Side-chain edits in a minibinder against a DUF5640 domain-containing protein

A tyrosine set among several methionines marks the site studied on the target, a DUF5640 domain-containing protein from Piscirickettsiaceae. All structures and binding outcomes reported here were predicted by computation, and none came from an assay.

Target sequence: MKPLYTLILSLFLLGIAACSNTSDPGPLAGKWQLTGQVDMTISFRPGETEANGVIEKVHYKIEGKDVLVTYLEGMAKGMTMRYTLIDDQTAITNLGTLKKRPPNENSAPLSD

Starting binder sequence: SPEEEREAERIVDRIFHKLEVEGTPKEEVLQEILDVYNEYSRKGKNPAFMNILKYLYMDISEQ

Backbone model:
Amino acid sequence: MKPLYTLILSLFLLGIAACSNTSDPGPLAGKWQLTGQVDMTISFRPGETEANGVIEKVHYKIEGKDVLVTYLEGMAKGMTMRYTLIDDQTAITNLGTLKKRPPNENSAPLSD
Amino acid sequence: SPEEEREAERIVDRIFHKLEVEGTPKEEVLQEILDVYNEYSRKGKNPAFMNILKYLYMDISEQ
Repeated sequence: MKPLYTLILSLFLLGIAACSNTSDPGPLAGKWQLTGQVDMTISFRPGETEANGVIEKVHYKIEGKDVLVTYLEGMAKGMTMRYTLIDDQTAITNLGTLKKRPPNENSAPLSD
Repeated sequence: SPEEEREAERIVDRIFHKLEVEGTPKEEVLQEILDVYNEYSRKGKNPAFMNILKYLYMDISEQ
């Protein structure tokens, strides 16, 4: 009666691995303008973020409307930031509100 | 640069020392983080550290 548990356990492990994609930013994908305590542009791409002109390697975990961003390298290594999507154009954080921007804009709204 | 990394580490150490050892009110520590962030932003200095200050702000304010 032992082989059944081995097969079930193996199938669960395969299923868990197949369902996880930590490179995908999901609904947070794209370019966003943060406004609030600080003002900045931040981009979330597969496996990486870009902010202040700096690209950092990350993993994403999508939990309902939350996207958790965990930094893999540098001084931020092991830190996890939470972004809560209100809708597909708006996310909130403790630093302020993110508004989604076009991927390639005609002009920067914050520059003359 | 190694000098910029050492300065960044000193600032982070000071922030945590104020928070954990000196008992500085959390709101004062958060304001210091913003002040340093804005200083570095105006100077165009060490953008990787600006990102660290942002992450520290979010982490500490969640506490």

The 63-residue binder met the target's strands and loops mainly through helix 3, with support from helix 2. Each variant was made from the running best, initially the starting design, and compared with it.

Pro47 to Gly with Tyr55 to Phe, both in binder helix 3, had a neutral influence on predicted binding. Glycine only grazed target Asn52 and Val54, where proline had rested. Phenylalanine lost the hydrogen bonds to target Glu56 and Tyr71 but stayed against Tyr71, Ala76, Met79 and Met81, suggesting that the hydroxyl was dispensable. Neither edit was kept.

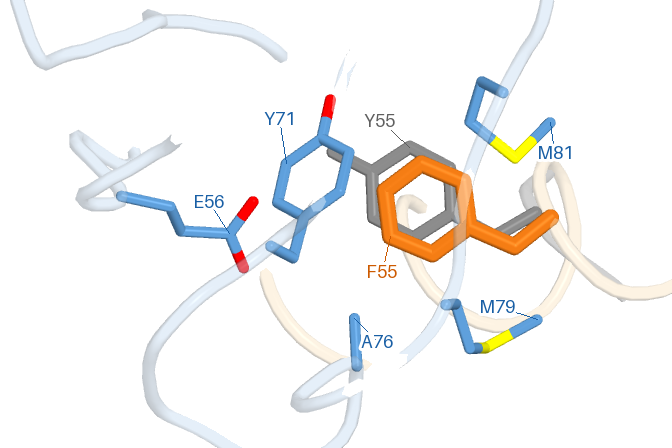
Tyr55 to Phe near target Glu56, Tyr71 and Met81, with the old side chain gray, the new one orange and target residues blue. Throughout, dashed lines are the polar contacts of just the one model drawn; some don't hold up in repeat predictions, and the text doesn't count them.

The variant with Ile52 to Val and Tyr57 to Arg was expected to bind more weakly than the running best. On helix 3, Ile52 had touched target Met75 and Ala76, and Tyr57 had covered target Gln37, Asn94 and Leu95. The variant could not be placed reliably, and either edit may have cost nonpolar contact.

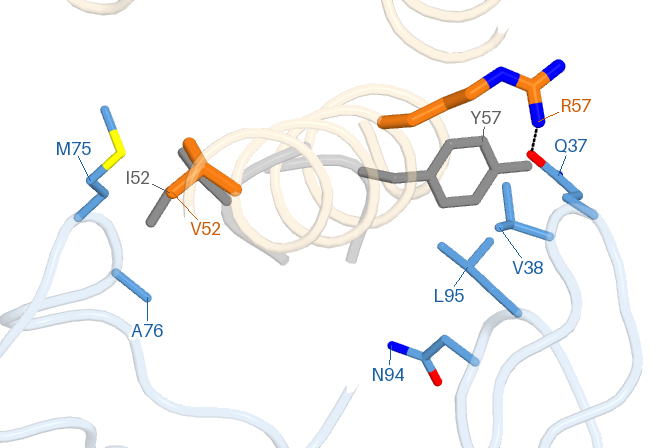
Ile52 to Val and Tyr57 to Arg, with target Gln37, Met75, Ala76, Asn94 and Leu95.

For Tyr57 to Asp alone, the predicted advantage went to the running best. No dependable complex emerged, but a short, charged side chain would probably be a poor substitute for a ring lying against target Leu95.

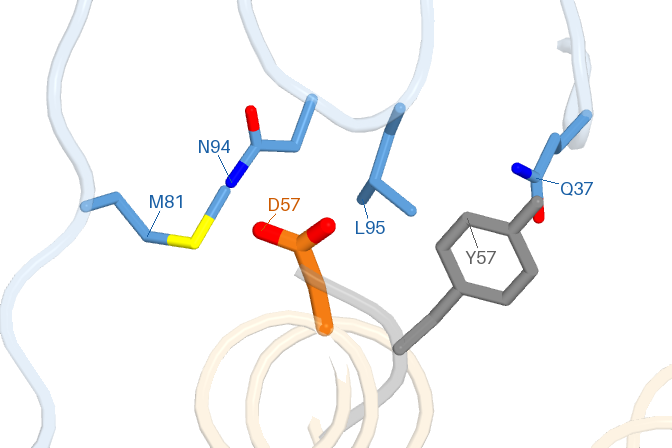
Tyr57 to Asp, with target Gln37, Asn94 and Leu95.

The computed outcome of Asn51 to Ile, in helix 3, was a loss of binding. Asparagine had hydrogen-bonded to target Asn52 and the backbone of Ala51. An isoleucine side chain can form neither bond, a plausible cause, although the variant's placement was uncertain.

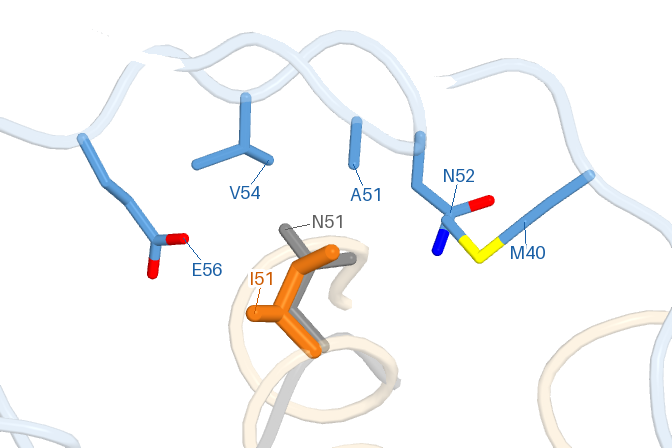
Asn51 to Ile, overlaid on the earlier design's pose, with target Ala51 and Asn52.

Met50 to Phe with Leu56 to Lys disfavored modelled binding. These helix 3 residues had only brushed target Asn52 and Met79, respectively, and the variant had no well-defined binding mode, so the contacts did not explain the loss.

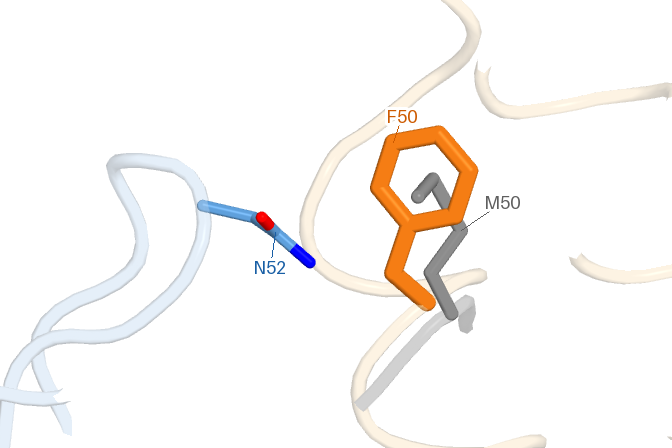
Met50 to Phe, with target Asn52.

Weaker binding was also expected from Ala8 to Gln with Tyr55 to Arg. Ala8, in helix 1, had made no consistent contact, whereas Tyr55 had occupied the patch around target Tyr71, Met79 and Met81. Burying a charge there was the likelier problem, though the edits were not separated and no reliable complex was obtained.

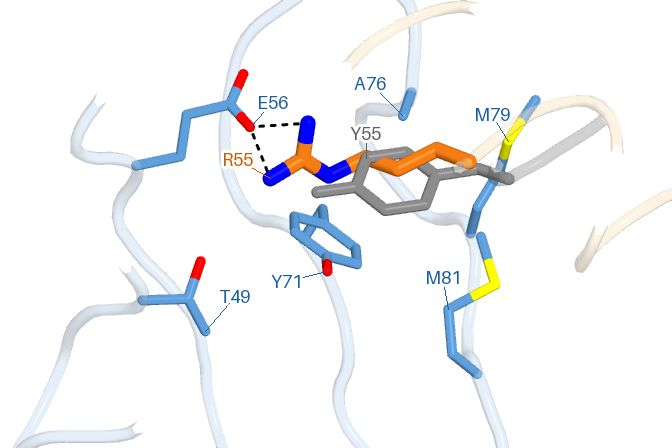
Tyr55 to Arg, with target Glu56, Tyr71, Met79 and Met81.

Against Tyr55 to Arg with Met58 to Tyr, the running best held the predicted advantage. Met58, a helical turn beyond Tyr55, had lain against target Met81, Tyr83, Thr93 and Leu95. The binding mode was again unresolved, consistent with arginine being unsuitable, although the bulk of tyrosine may also have mattered.

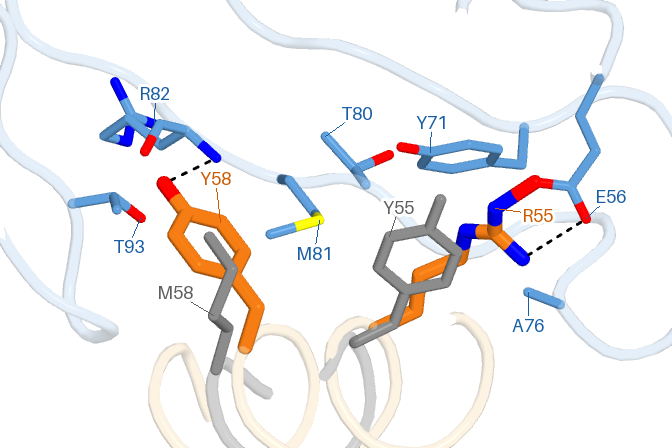
Met58 to Tyr and Tyr55 to Arg, with target Tyr71, Met81 and Thr93.

Ile52 to Tyr with Met58 to Glu brought a large improvement in predicted binding. Tyr52 retained target Met75 and Ala76 and also reached Met79. Glu58 stayed against target Met81 and Leu95 while hydrogen-bonding to Thr93, Asn94 and the backbone of Asn94 and Leu95, as suits a carboxylate facing a loop's donor groups. Binder Phe49 gained contact with target Met75, and binder Tyr55 lost its bond to target Tyr71. Broader packing and new polar anchoring could both have contributed, and the pair was carried forward.

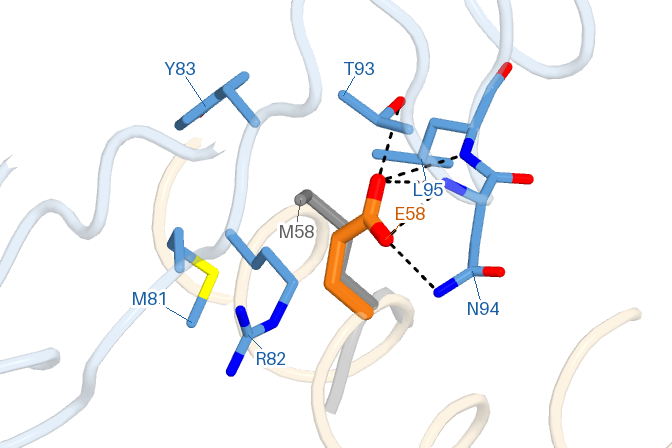
Met58 to Glu, with target Met81, Thr93, Asn94 and Leu95.

Tyr37 to Phe, in helix 2, together with Glu58 to Leu disfavored computed binding. Both positions kept their packing, but Phe37 lost the hydrogen bond to target Asn52, and Leu58 lost those to target Thr93, Asn94 and Leu95. Bonds gained from binder Tyr55 to target Tyr71 and from binder Ser61 to target Asn94 apparently did not compensate.

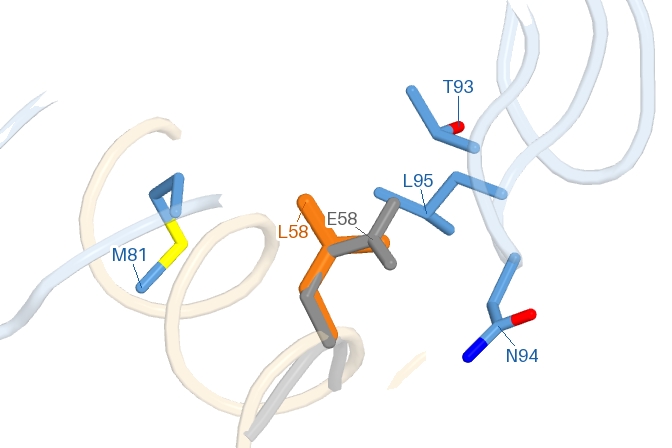
Glu58 to Leu, with target Met81, Thr93, Asn94 and Leu95.

The Ser41 to Lys variant was expected to bind far more weakly than the running best. This helix 2 serine had no persistent target contact, and the variant could not be positioned with confidence, leaving the loss unexplained.

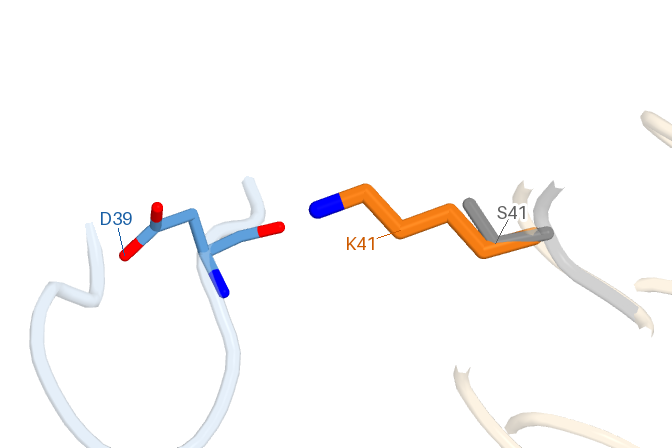
Ser41 to Lys, overlaid on the earlier design's pose, with target Asp39.

With Tyr55 to Val, the predicted advantage went to the variant. Valine gave up the hydrogen bond and packing with target Glu56 but still met Tyr71, Ala76, Met79 and Met81, while binder Lys54 gained contact with target Met81. A compact nonpolar group apparently suited this largely hydrophobic patch. Val55 joined Tyr52 and Glu58 in the running best.

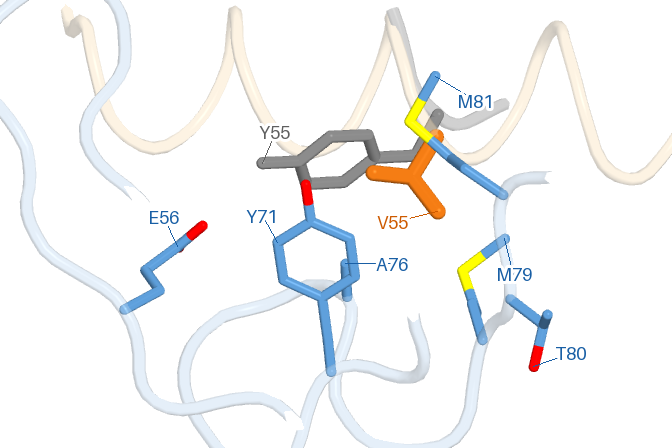
Tyr55 to Val, with target Glu56, Tyr71, Ala76, Met79 and Met81.

The modelled outcome of Asn51 to Thr was a large loss of binding. No trustworthy complex resulted. Threonine is polar, but it is shorter and branched, and probably could not reproduce asparagine's bonds to target Ala51 and Asn52.

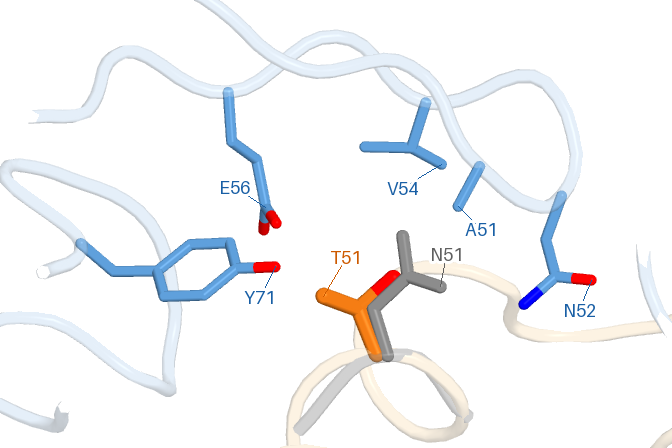
Asn51 to Thr, overlaid on the earlier design's pose, with target Ala51 and Asn52.

Asn51 to Trp with Tyr57 to Phe strongly disfavored predicted binding. The variant's placement was uncertain. Phenylalanine preserved the ring that had met target Asn94 and Leu95, whereas tryptophan replaced the small amide bonded to target Ala51 and Asn52, making position 51 the likelier cause.

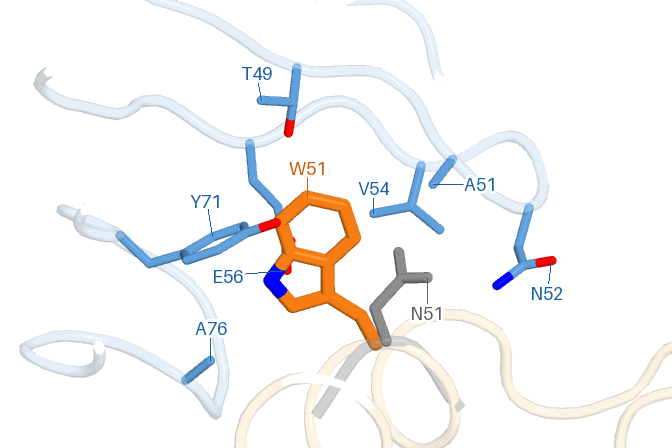
Asn51 to Trp, overlaid on the earlier design's pose, with target Ala51, Asn52 and Tyr71.

The variant with Phe49 to Ile and Tyr57 to Phe was expected to bind about as tightly as the running best. On helix 3, Ile49 still touched target Met75, and Phe57 still met target Asn94 and Leu95. Neither edit was kept, but the tie further implicated tryptophan in the preceding loss.

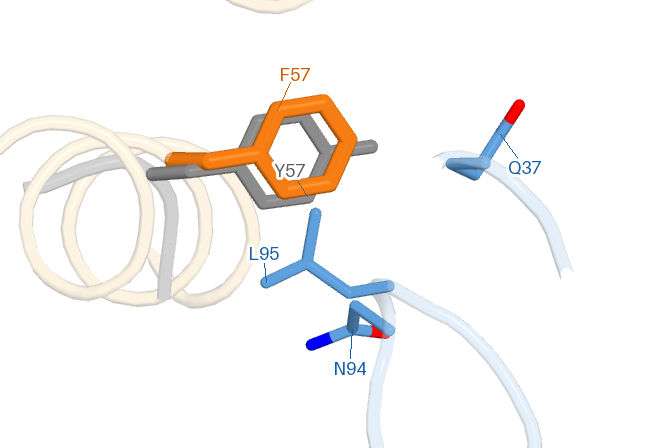
Tyr57 to Phe, with target Gln37, Asn94 and Leu95.

Tyr52 to Ala left the running best with a large computed advantage. The variant had no dependable binding mode. A methyl group presumably could not span target Met75, Ala76 and Met79 as the ring had, and aromatic rings generally pair well with methionine.

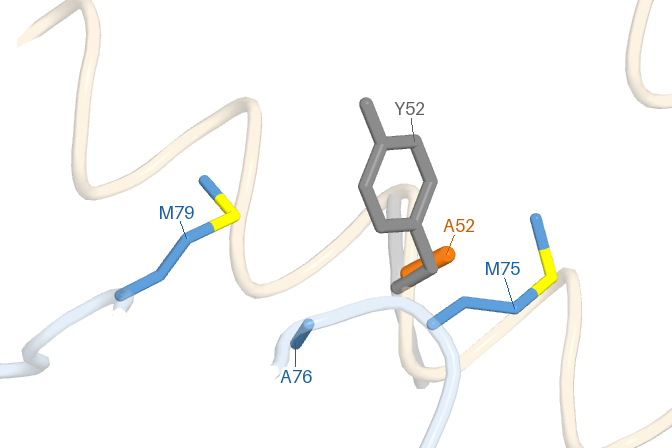
Tyr52 to Ala, overlaid on the earlier design's pose, with target Met75, Ala76 and Met79.

The outcome of Lys54 to Leu, in helix 3, was an improvement in predicted binding. Lysine had lain against target Met40, Met81 and Leu95 and hydrogen-bonded to Tyr71. Leucine lost that bond and the Met81 contact, kept Met40 and Leu95, and added target Val38. Removing a charge from these nonpolar surroundings probably outweighed the lost bond, and Leu54 was carried forward.

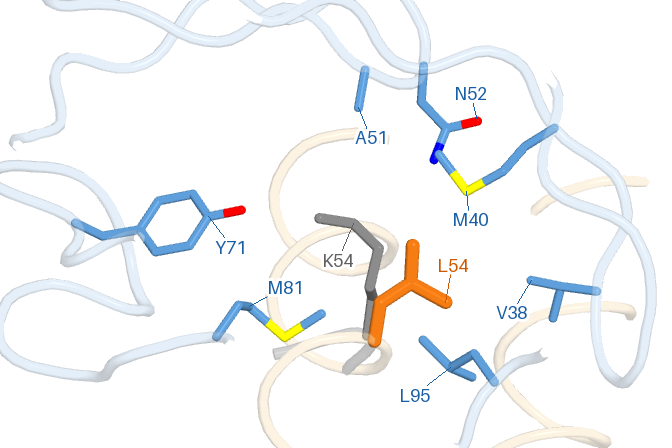
Lys54 to Leu, with target Val38, Met40, Tyr71, Met81 and Leu95.

Asn38 to Arg with Val55 to Ile was roughly neutral for modelled binding. Arg38 reached from helix 2 to hydrogen-bond with the backbone of target Gln37, where asparagine had made no lasting contact. Ile55 met the same target residues as valine. The added bond brought no evident net benefit, and the running best stood.

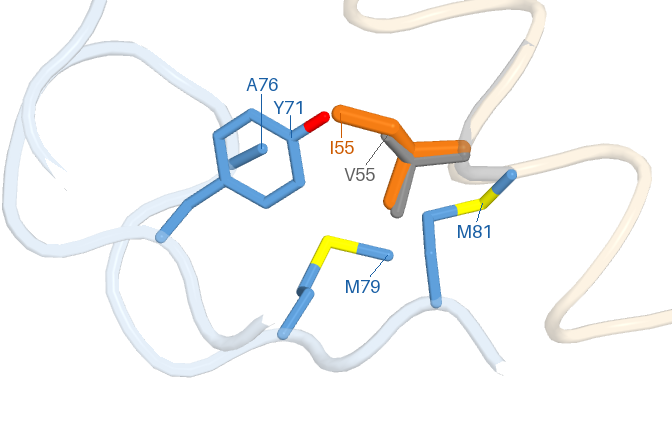
Val55 to Ile, with target Tyr71, Ala76, Met79 and Met81.

Leu30 to Lys with Glu58 to Gln was expected to leave binding about as tight as before. Position 30, in helix 2, had no steady hold on the target in either form. Gln58 kept the contact with target Met81 and the bond to Thr93, and exchanged the bonds to Asn94 and Leu95 for one to the backbone of target Arg82. Hydrogen bonding may therefore have mattered more here than charge. Neither edit was kept.

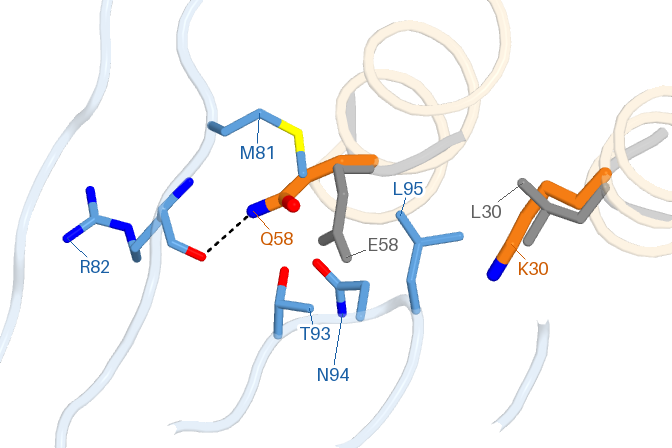
Glu58 to Gln and Leu30 to Lys, with target Met81, Arg82, Thr93, Asn94 and Leu95.

The best design overall carried Ile52 to Tyr, Lys54 to Leu, Tyr55 to Val and Met58 to Glu. Its interface was modelled with confidence, and its predicted binding was far better than that of the start.

Final binder sequence: SPEEEREAERIVDRIFHKLEVEGTPKEEVLQEILDVYNEYSRKGKNPAFMNYLLVLYEDISEQ

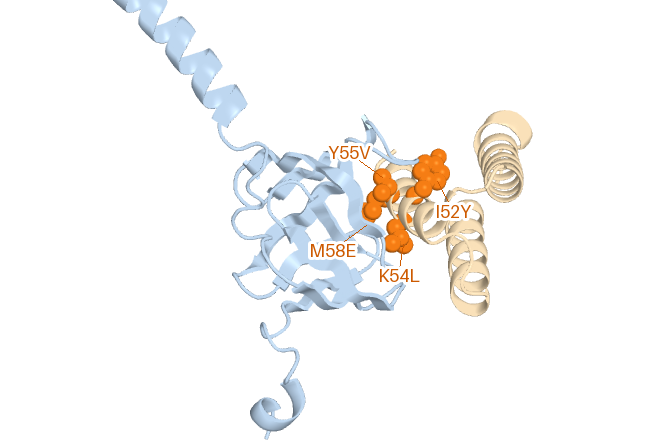
The final complex, with the target pale blue, the binder pale orange and side chains that differ from the start as orange spheres.

For this target, the predictions favored a helix with a nonpolar center and polar anchors. The center called for an aromatic ring at binder position 52 against target Met75 and Met79, leucine at 54 against target Val38, Met40 and Leu95, and a compact nonpolar residue at 55 against target Tyr71 and Met81. The anchors were binder Asn51, bonded to target Ala51 and Asn52, and glutamate, or possibly glutamine, at 58 beside target Thr93. A ring at binder position 57 covered target Asn94 and Leu95, and binder Tyr37 added support at target Val38 and Asn52. The predictions argued against replacing binder Asn51, cutting position 52 down to alanine, and placing aspartate at 57 or lysine at 41. Arginine at 55 also appeared unfavorable, though it was seen only alongside other edits.